Designing a minibinder for a YgiT-type zinc finger protein

The target is a YgiT-type zinc finger protein, or possibly one domain of it, from Candidatus Lokiarchaeota archaeon.

Target sequence: MKSVTKILKHNNQCGICNNKIDNSMNIYTSKFIPIPACEECSRKYSDEDLEIMLNMFLAYGGYFGQFPQEHFSLKKSLNNMRQIRRAGVEQAEEMNILLLHTALLHGIPPHQYFSELE

Starting binder, 86 residues: DRIEELLEKIEEAVKKLENEEAREKFEIFAKQLLSKEVSKWSKIVTVFSAARLLDKFFDDNDVDEEDVEEIAENLLEIYEEIIESQ

Predicted starting complex, target first:
Amino acid sequence: MKSVTKILKHNNQCGICNNKIDNSMNIYTSKFIPIPACEECSRKYSDEDLEIMLNMFLAYGGYFGQFPQEHFSLKKSLNNMRQIRRAGVEQAEEMNILLLHTALLHGIPPHQYFSELE
Amino acid sequence: DRIEELLEKIEEAVKKLENEEAREKFEIFAKQLLSKEVSKWSKIVTVFSAARLLDKFFDDNDVDEEDVEEIAENLLEIYEEIIESQ
Repeated sequence: MKSVTKILKHNNQCGICNNKIDNSMNIYTSKFIPIPACEECSRKYSDEDLEIMLNMFLAYGGYFGQFPQEHFSLKKSLNNMRQIRRAGVEQAEEMNILLLHTALLHGIPPHQYFSELE
Repeated sequence: DRIEELLEKIEEAVKKLENEEAREKFEIFAKQLLSKEVSKWSKIVTVFSAARLLDKFFDDNDVDEEDVEEIAENLLEIYEEIIESQ
């Protein structure tokens, strides 16, 4: 598809960390998402984590791991969200995804987020 | 397949936007929702990513509220199909 090729033209940069990708790198290439991840991110994150992160990049933006973790507490944030979930069930999953995006910006990978959510 | 039927309805609405970026991104999400190789969590993220994409482009294009509500119902039904699958 011509359209997918146009999205790829933005992507001399890693969709995770924004580092420049050159033709000498072993990059991660998704079957579905035409945004690459650099070799360093490919080693750091599992394929499943990368697929989730690249999806989040397309819809919510990135880049990930750029914000300091010093003032972000996943446990406190999830506890607050559980109270909101009790008040309005249908909105809880959307808020869960928005919190996931915030966690990604602070460098928490998807698998860690899901393990704390359970 | 019910998810494919629901996605086709949403695709018609996306075509009305006449926005290449919206169409390209929606196609990426739709392919993932139809794939048997994509995990349940990844499909859940994808449904909400599609919802956010469409909400942004519909606001920008003054889409009728009734059309927005129908699309939201279609996405919710896709979500429910994903939860029930497996």

The site is mostly helical, with some loop residues. The binder's second helix lies near target Phe32 and Leu58, and its third near target Ile52, Ile97 and Phe114. All structures and binding outcomes here are computed, with no measured affinity behind them. Each mutant is made from the template, the best design so far, and compared with it. Substitutions are always in the binder.

1. Ser39 to Arg, Ile44 to Asn and Tyr79 to His are predicted to be very damaging. In the template, Ser39 hydrogen-bonds to target Glu48, while Tyr79 rests against target Glu93 and Ile44 grazes it. The mutant cannot be placed reliably on the target, so the cause is unresolved.

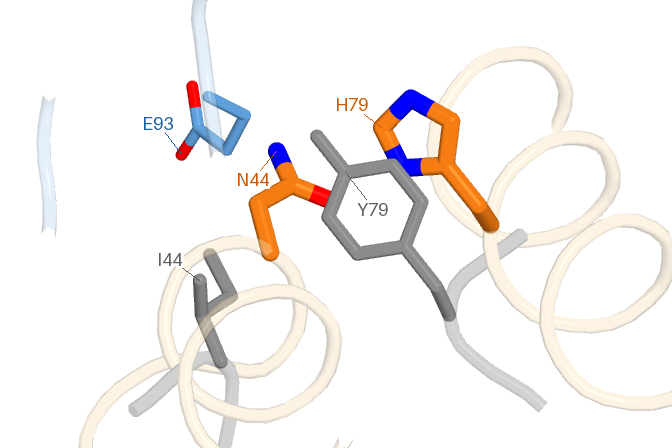
Ile44 to Asn and Tyr79 to His near target Glu93, overlaid on the earlier pose, with old side chains gray, new ones orange and target residues blue. The close-ups each come from a single predicted structure, whose polar contacts are dashed; some don't hold up in repeat predictions, and the text doesn't count them.

2. Ile28 to Asn with Val45 to Ile gives a large predicted loss. Ile28 normally meets target Ile33, Pro34 and Leu58, and Val45 meets target Ile52 and Met56. The mutant's binding mode is uncertain, but a polar amide may suit the first hydrophobic patch poorly, and extra bulk may crowd the second.

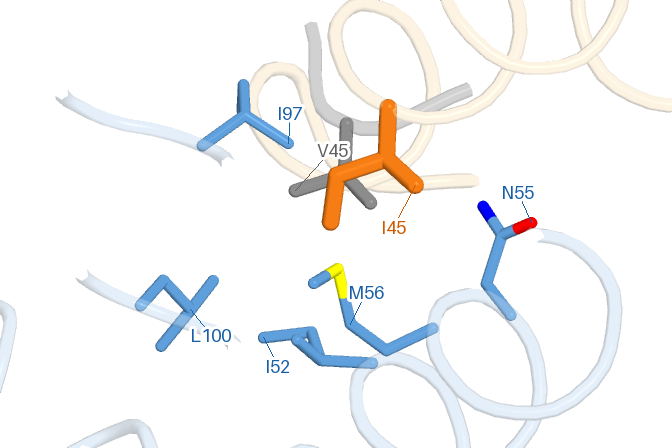
Val45 to Ile, with target Ile52, Met56 and Leu100.

3. Ser39 to Pro and Val45 to Leu are expected to hurt badly. Again, no dependable model of the complex emerges. Proline lacks the hydroxyl that serine offers target Glu48, and leucine, like isoleucine, may be too large beside target Ile52 and Met56. Neither effect is isolated.

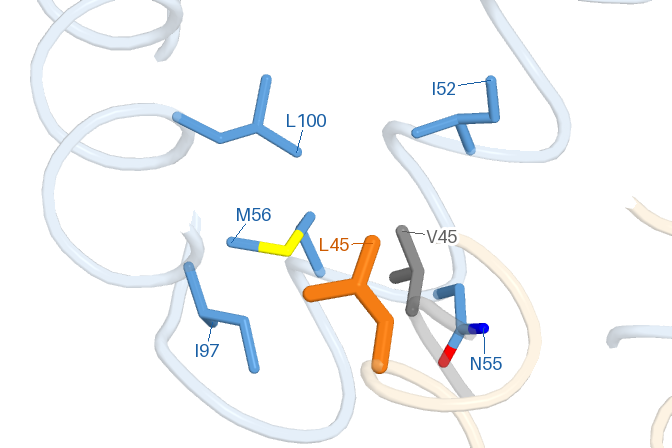
Val45 to Leu, with target Ile52, Met56 and Leu100.

4. Glu21 to Asp with Trp41 to Arg is predicted to be advantageous, and this mutant becomes the template. Trp41 lies against target Phe114 and Leu117. Arg41 keeps the Phe114 contact and adds a salt bridge to target Glu118, plausibly because it combines a long nonpolar stem with a positive tip. Asp21 only brushes target Ser3, so arginine is the likelier contributor.

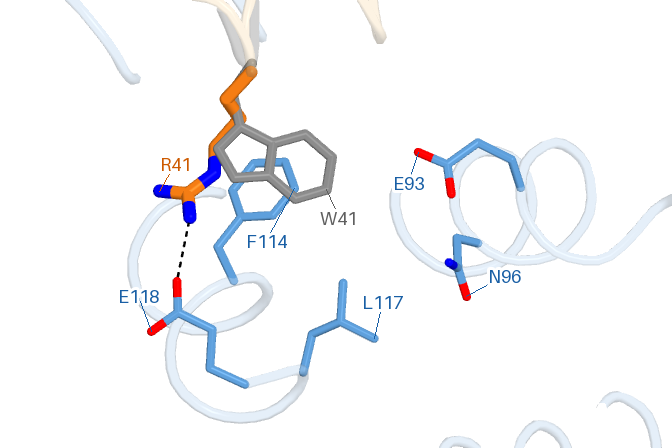
Trp41 to Arg, with target Phe114, Leu117 and Glu118.

5. Val38 to Ser, Ser42 to Val and Phe48 to Leu bring a predicted gain, and all are carried forward. Ser38 largely gives up contact with target Phe32, while Val42 settles against target Glu51. Leu48 retains target Ile97 but loses the contacts with target Tyr60, Glu93 and Glu94. Elsewhere, binder Gln32 gains a hydrogen bond to target Glu51, and binder Arg41 reaches target Glu48. The benefit cannot be assigned to one substitution.

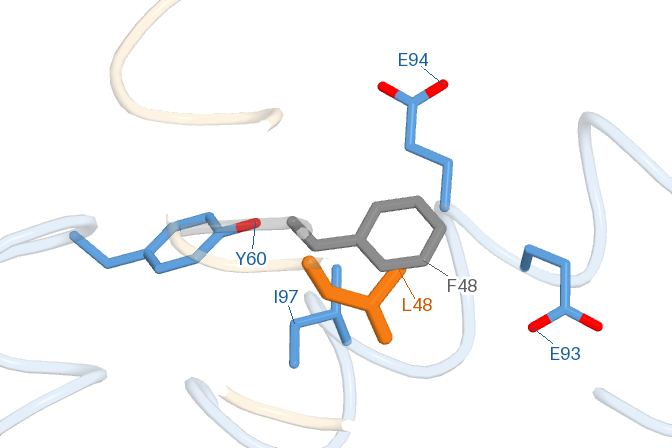
Phe48 to Leu, with target Tyr60, Glu93, Glu94 and Ile97.

6. Gln32 to Trp and Tyr79 to Glu are predicted to be tolerated, without gain, so the template stays. Trp32 trades a hydrogen bond to target Asn55 for packing, keeps the bond to target Glu51, and lies against target Phe32 and Ile33. Glu79 replaces a hydrogen bond to target Glu93 with a nearby like charge. Added packing may offset repulsion, or both effects may be small.

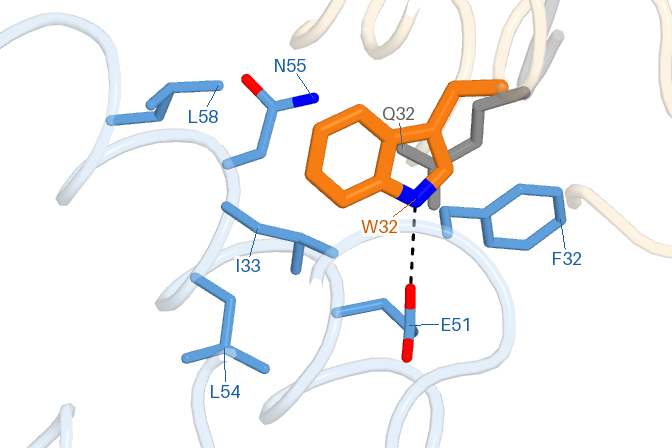
Gln32 to Trp, with target Phe32, Ile33, Glu51 and Asn55.

7. A large predicted loss follows Ser35 to Gln with Arg41 to Gln. Position 35 touches target Phe32 with either side chain. Gln41 still meets target Phe114 but loses the Glu48 contact and the salt bridge to Glu118. Removing a positive charge from between these target glutamates is the likely cost.

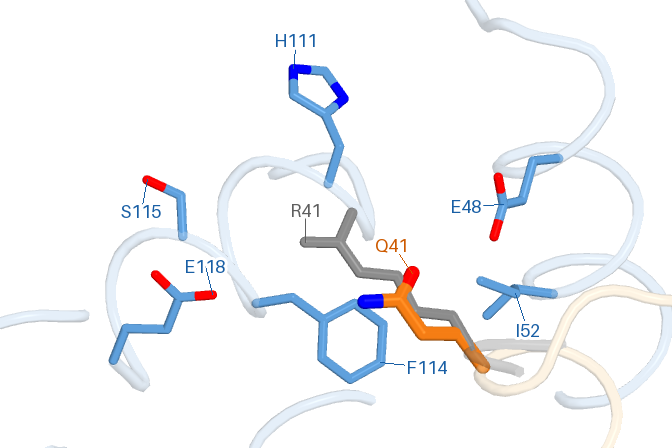
Arg41 to Gln, with target Glu48, Phe114 and Glu118.

8. Phe29 to Met and Ser49 to Phe are expected to hurt severely. Met29 loses the ring's contacts with target Asn55 and Leu58. Ser49 sits lightly against target Asn55, Met56, Ala59 and Tyr60, whereas Phe49 engages only Ala59. A large ring here may push the surfaces apart, which would fit binder Ile28 losing target Ile33.

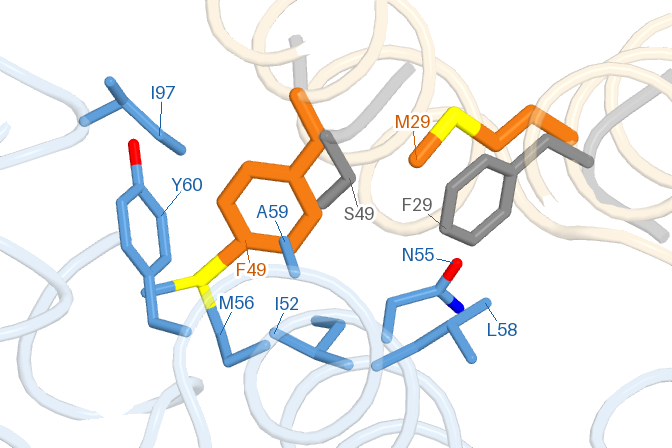
Ser49 to Phe and Phe29 to Met, with target Asn55, Leu58 and Ala59.

9. Glu20 to Ser with Val42 to Asn is predicted to be neutral and is not adopted. Ser20 lets go of target Lys2. Asn42 keeps target Glu51, adds Ile52 and hydrogen-bonds to Asn55, while binder Gln32 loses its bond to target Glu51. Position 42 seems to accept a polar side chain as well as a hydrophobic one.

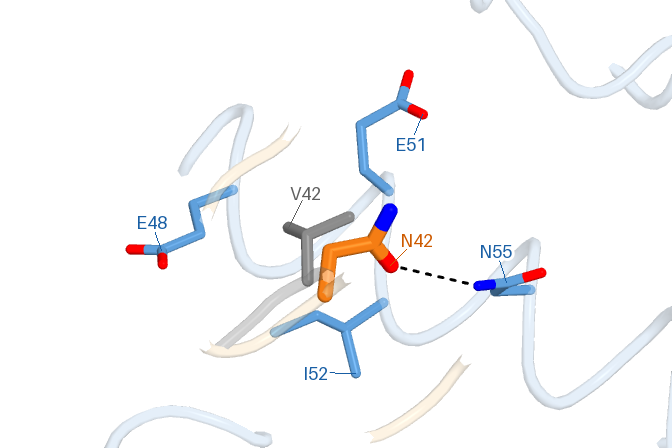
Val42 to Asn, with target Glu51, Ile52 and Asn55.

10. Phe29 to Ile, Gln32 to Leu and Ser39 to Ala are predicted to be strongly damaging. Ile29 has no lasting target contact. Leu32 lies against target Phe32 and Ile33 but cannot hydrogen-bond to Glu51 or Asn55, and Ala39 loses the bond to target Glu48. Stripping hydrogen-bond donors from opposite this polar surface probably contributes.

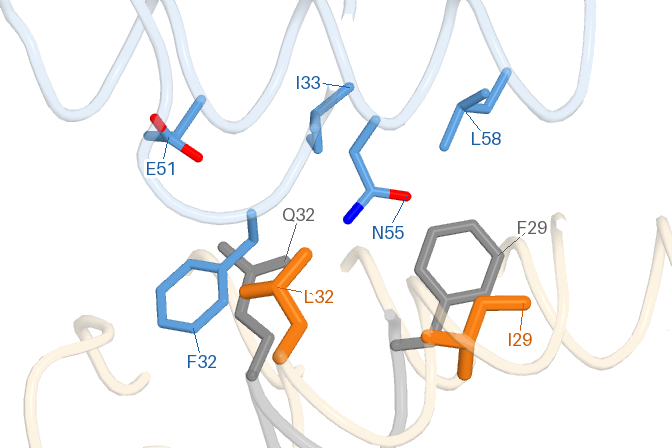
Gln32 to Leu and Phe29 to Ile, with target Phe32, Glu51, Asn55 and Leu58.

11. Lys31 to Phe, Val42 to Ile and Leu48 to Phe yield no predicted change, leaving the template in place. Phe31 adds target Met1 to the existing Phe32 contact, while Ile42 only skims target Glu48, Glu51 and Ile52. Binder Phe48 regains target Glu93, Glu94 and a backbone hydrogen bond to Tyr60. Broader contact does not necessarily improve a design.

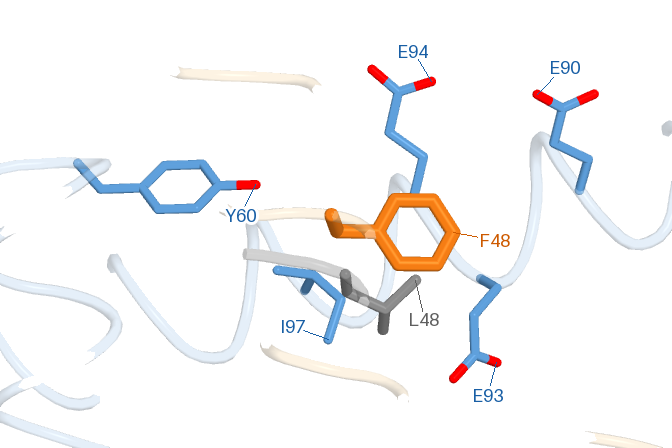
Leu48 to Phe, with target Tyr60, Glu93, Glu94 and Ile97.

12. Glu20 to Ile, Phe29 to Met and Arg52 to Glu are predicted to be tolerated, but are not kept. Ile20 loses target Lys2, Met29 holds only target Leu58, and Glu52 keeps target Tyr60 without Ala59. Since methionine is acceptable here, Phe49 becomes the stronger suspect in mutant 8.

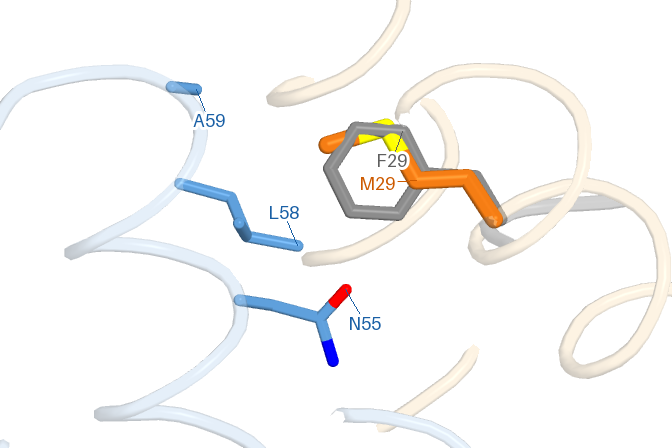
Phe29 to Met, with target Asn55, Leu58 and Ala59.

13. Lys31 to Pro with Thr46 to Ala is expected to help, and this mutant is the new template. Pro31 stays against target Phe32. Ala46 gives up threonine's hydrogen bond to target Asn55, but binder Ser49 now bonds to that residue's backbone. Binder Val42 gains target Glu48, while binder Phe29 loses target Asn55 and Leu58. The smaller alanine may let the third helix sit closer, although proline could also shift the fit.

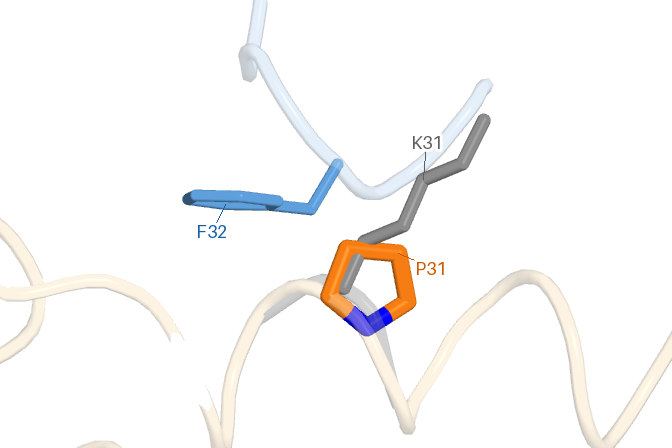
Lys31 to Pro beside target Phe32, with the old binder overlaid on the new pose.

14. Arg41 to Tyr and Leu75 to Glu give a predicted loss. Tyr41 retains target Phe114 but loses Glu48 and the salt bridge to Glu118. Position 75 has no lasting target contact in either form, though a charge there could disturb the binder's fold. As with tryptophan and glutamine, touching Phe114 seems less useful without a positive charge.

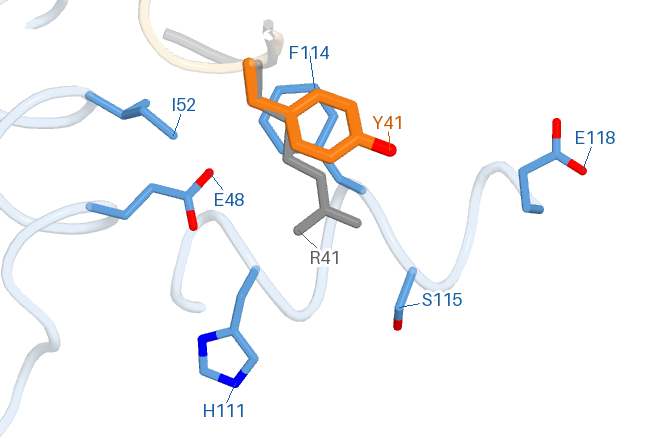
Arg41 to Tyr, with target Glu48, Phe114 and Glu118.

15. For Ser49 to Phe with Leu75 to Ala, the predicted loss is large. Phe49 forfeits the hydrogen bond to the backbone of target Asn55 and lies against target Leu58 and Ala59, which binder Leu53 no longer reaches. Position 75 remains away from the target. The result again suggests too little room for a ring at position 49.

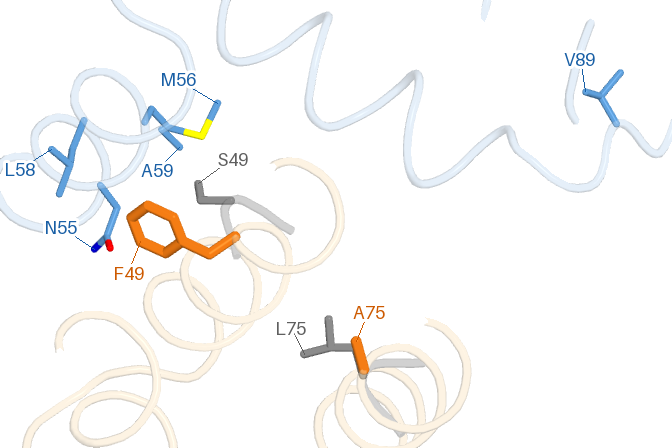
Ser49 to Phe and Leu75 to Ala, with target Asn55, Leu58 and Ala59.

16. Leu48 to Ile and Glu69 to Leu are expected to make little difference, so the template stands. Isoleucine meets target Ile97 just as leucine does, consistent with their similar size and hydrophobicity. Neither residue at position 69 holds a target contact.

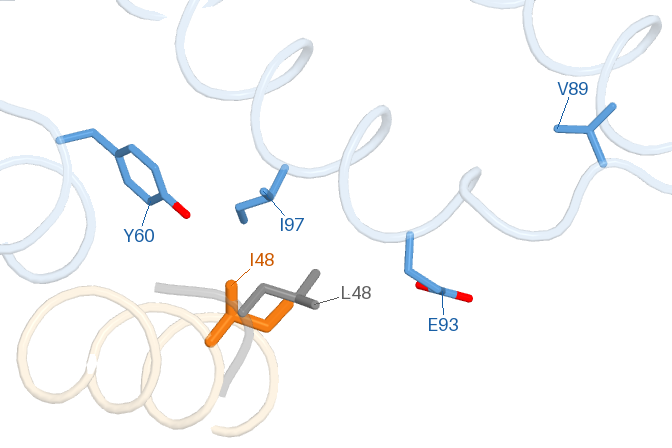
Leu48 to Ile, with target Tyr60, Glu93 and Ile97.

The best design is mutant 13, predicted to bind far better than the start, with a confidently modelled interface. It carries Glu21 to Asp, Lys31 to Pro, Val38 to Ser, Trp41 to Arg, Ser42 to Val, Thr46 to Ala and Phe48 to Leu.

Final sequence: DRIEELLEKIEEAVKKLENEDAREKFEIFAPQLLSKESSKRVKIVAVLSAARLLDKFFDDNDVDEEDVEEIAENLLEIYEEIIESQ

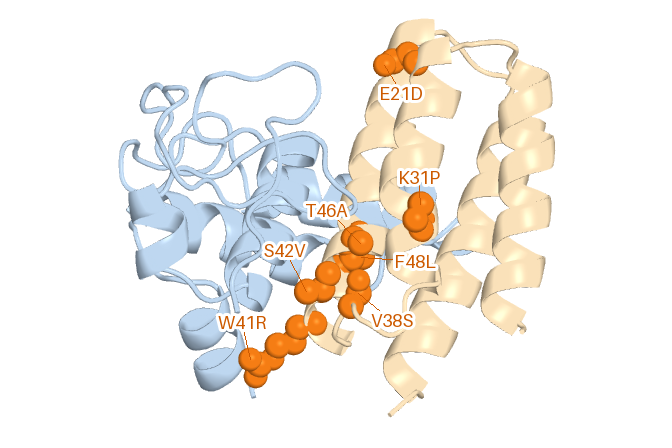
The final complex, with the target pale blue, the binder pale orange and side chains that differ from the start as orange spheres.

The predictions favor a binder that combines compact hydrophobic contacts with well-placed polar groups, although every substitution was tested alongside others. Binder position 41 does best with arginine, which touches target Phe114 and Glu48 and pairs with Glu118. Position 49 favors a small serine against the backbone of target Asn55. Hydrogen-bond donors appear useful at binder position 39, facing target Glu48, and position 32, facing target Glu51 and Asn55.

For hydrophobic contact, the models support binder Ile28 against target Pro34 and Leu58, binder Val45 against target Ile52 and Met56, and leucine, isoleucine or phenylalanine at position 48 against target Ile97. Positions 31 and 42 accept varied side chains. The predictions argue against a ring at 49 or an uncharged residue at 41 and, more tentatively, against enlarging Val45, making Ile28 polar or replacing Ser39.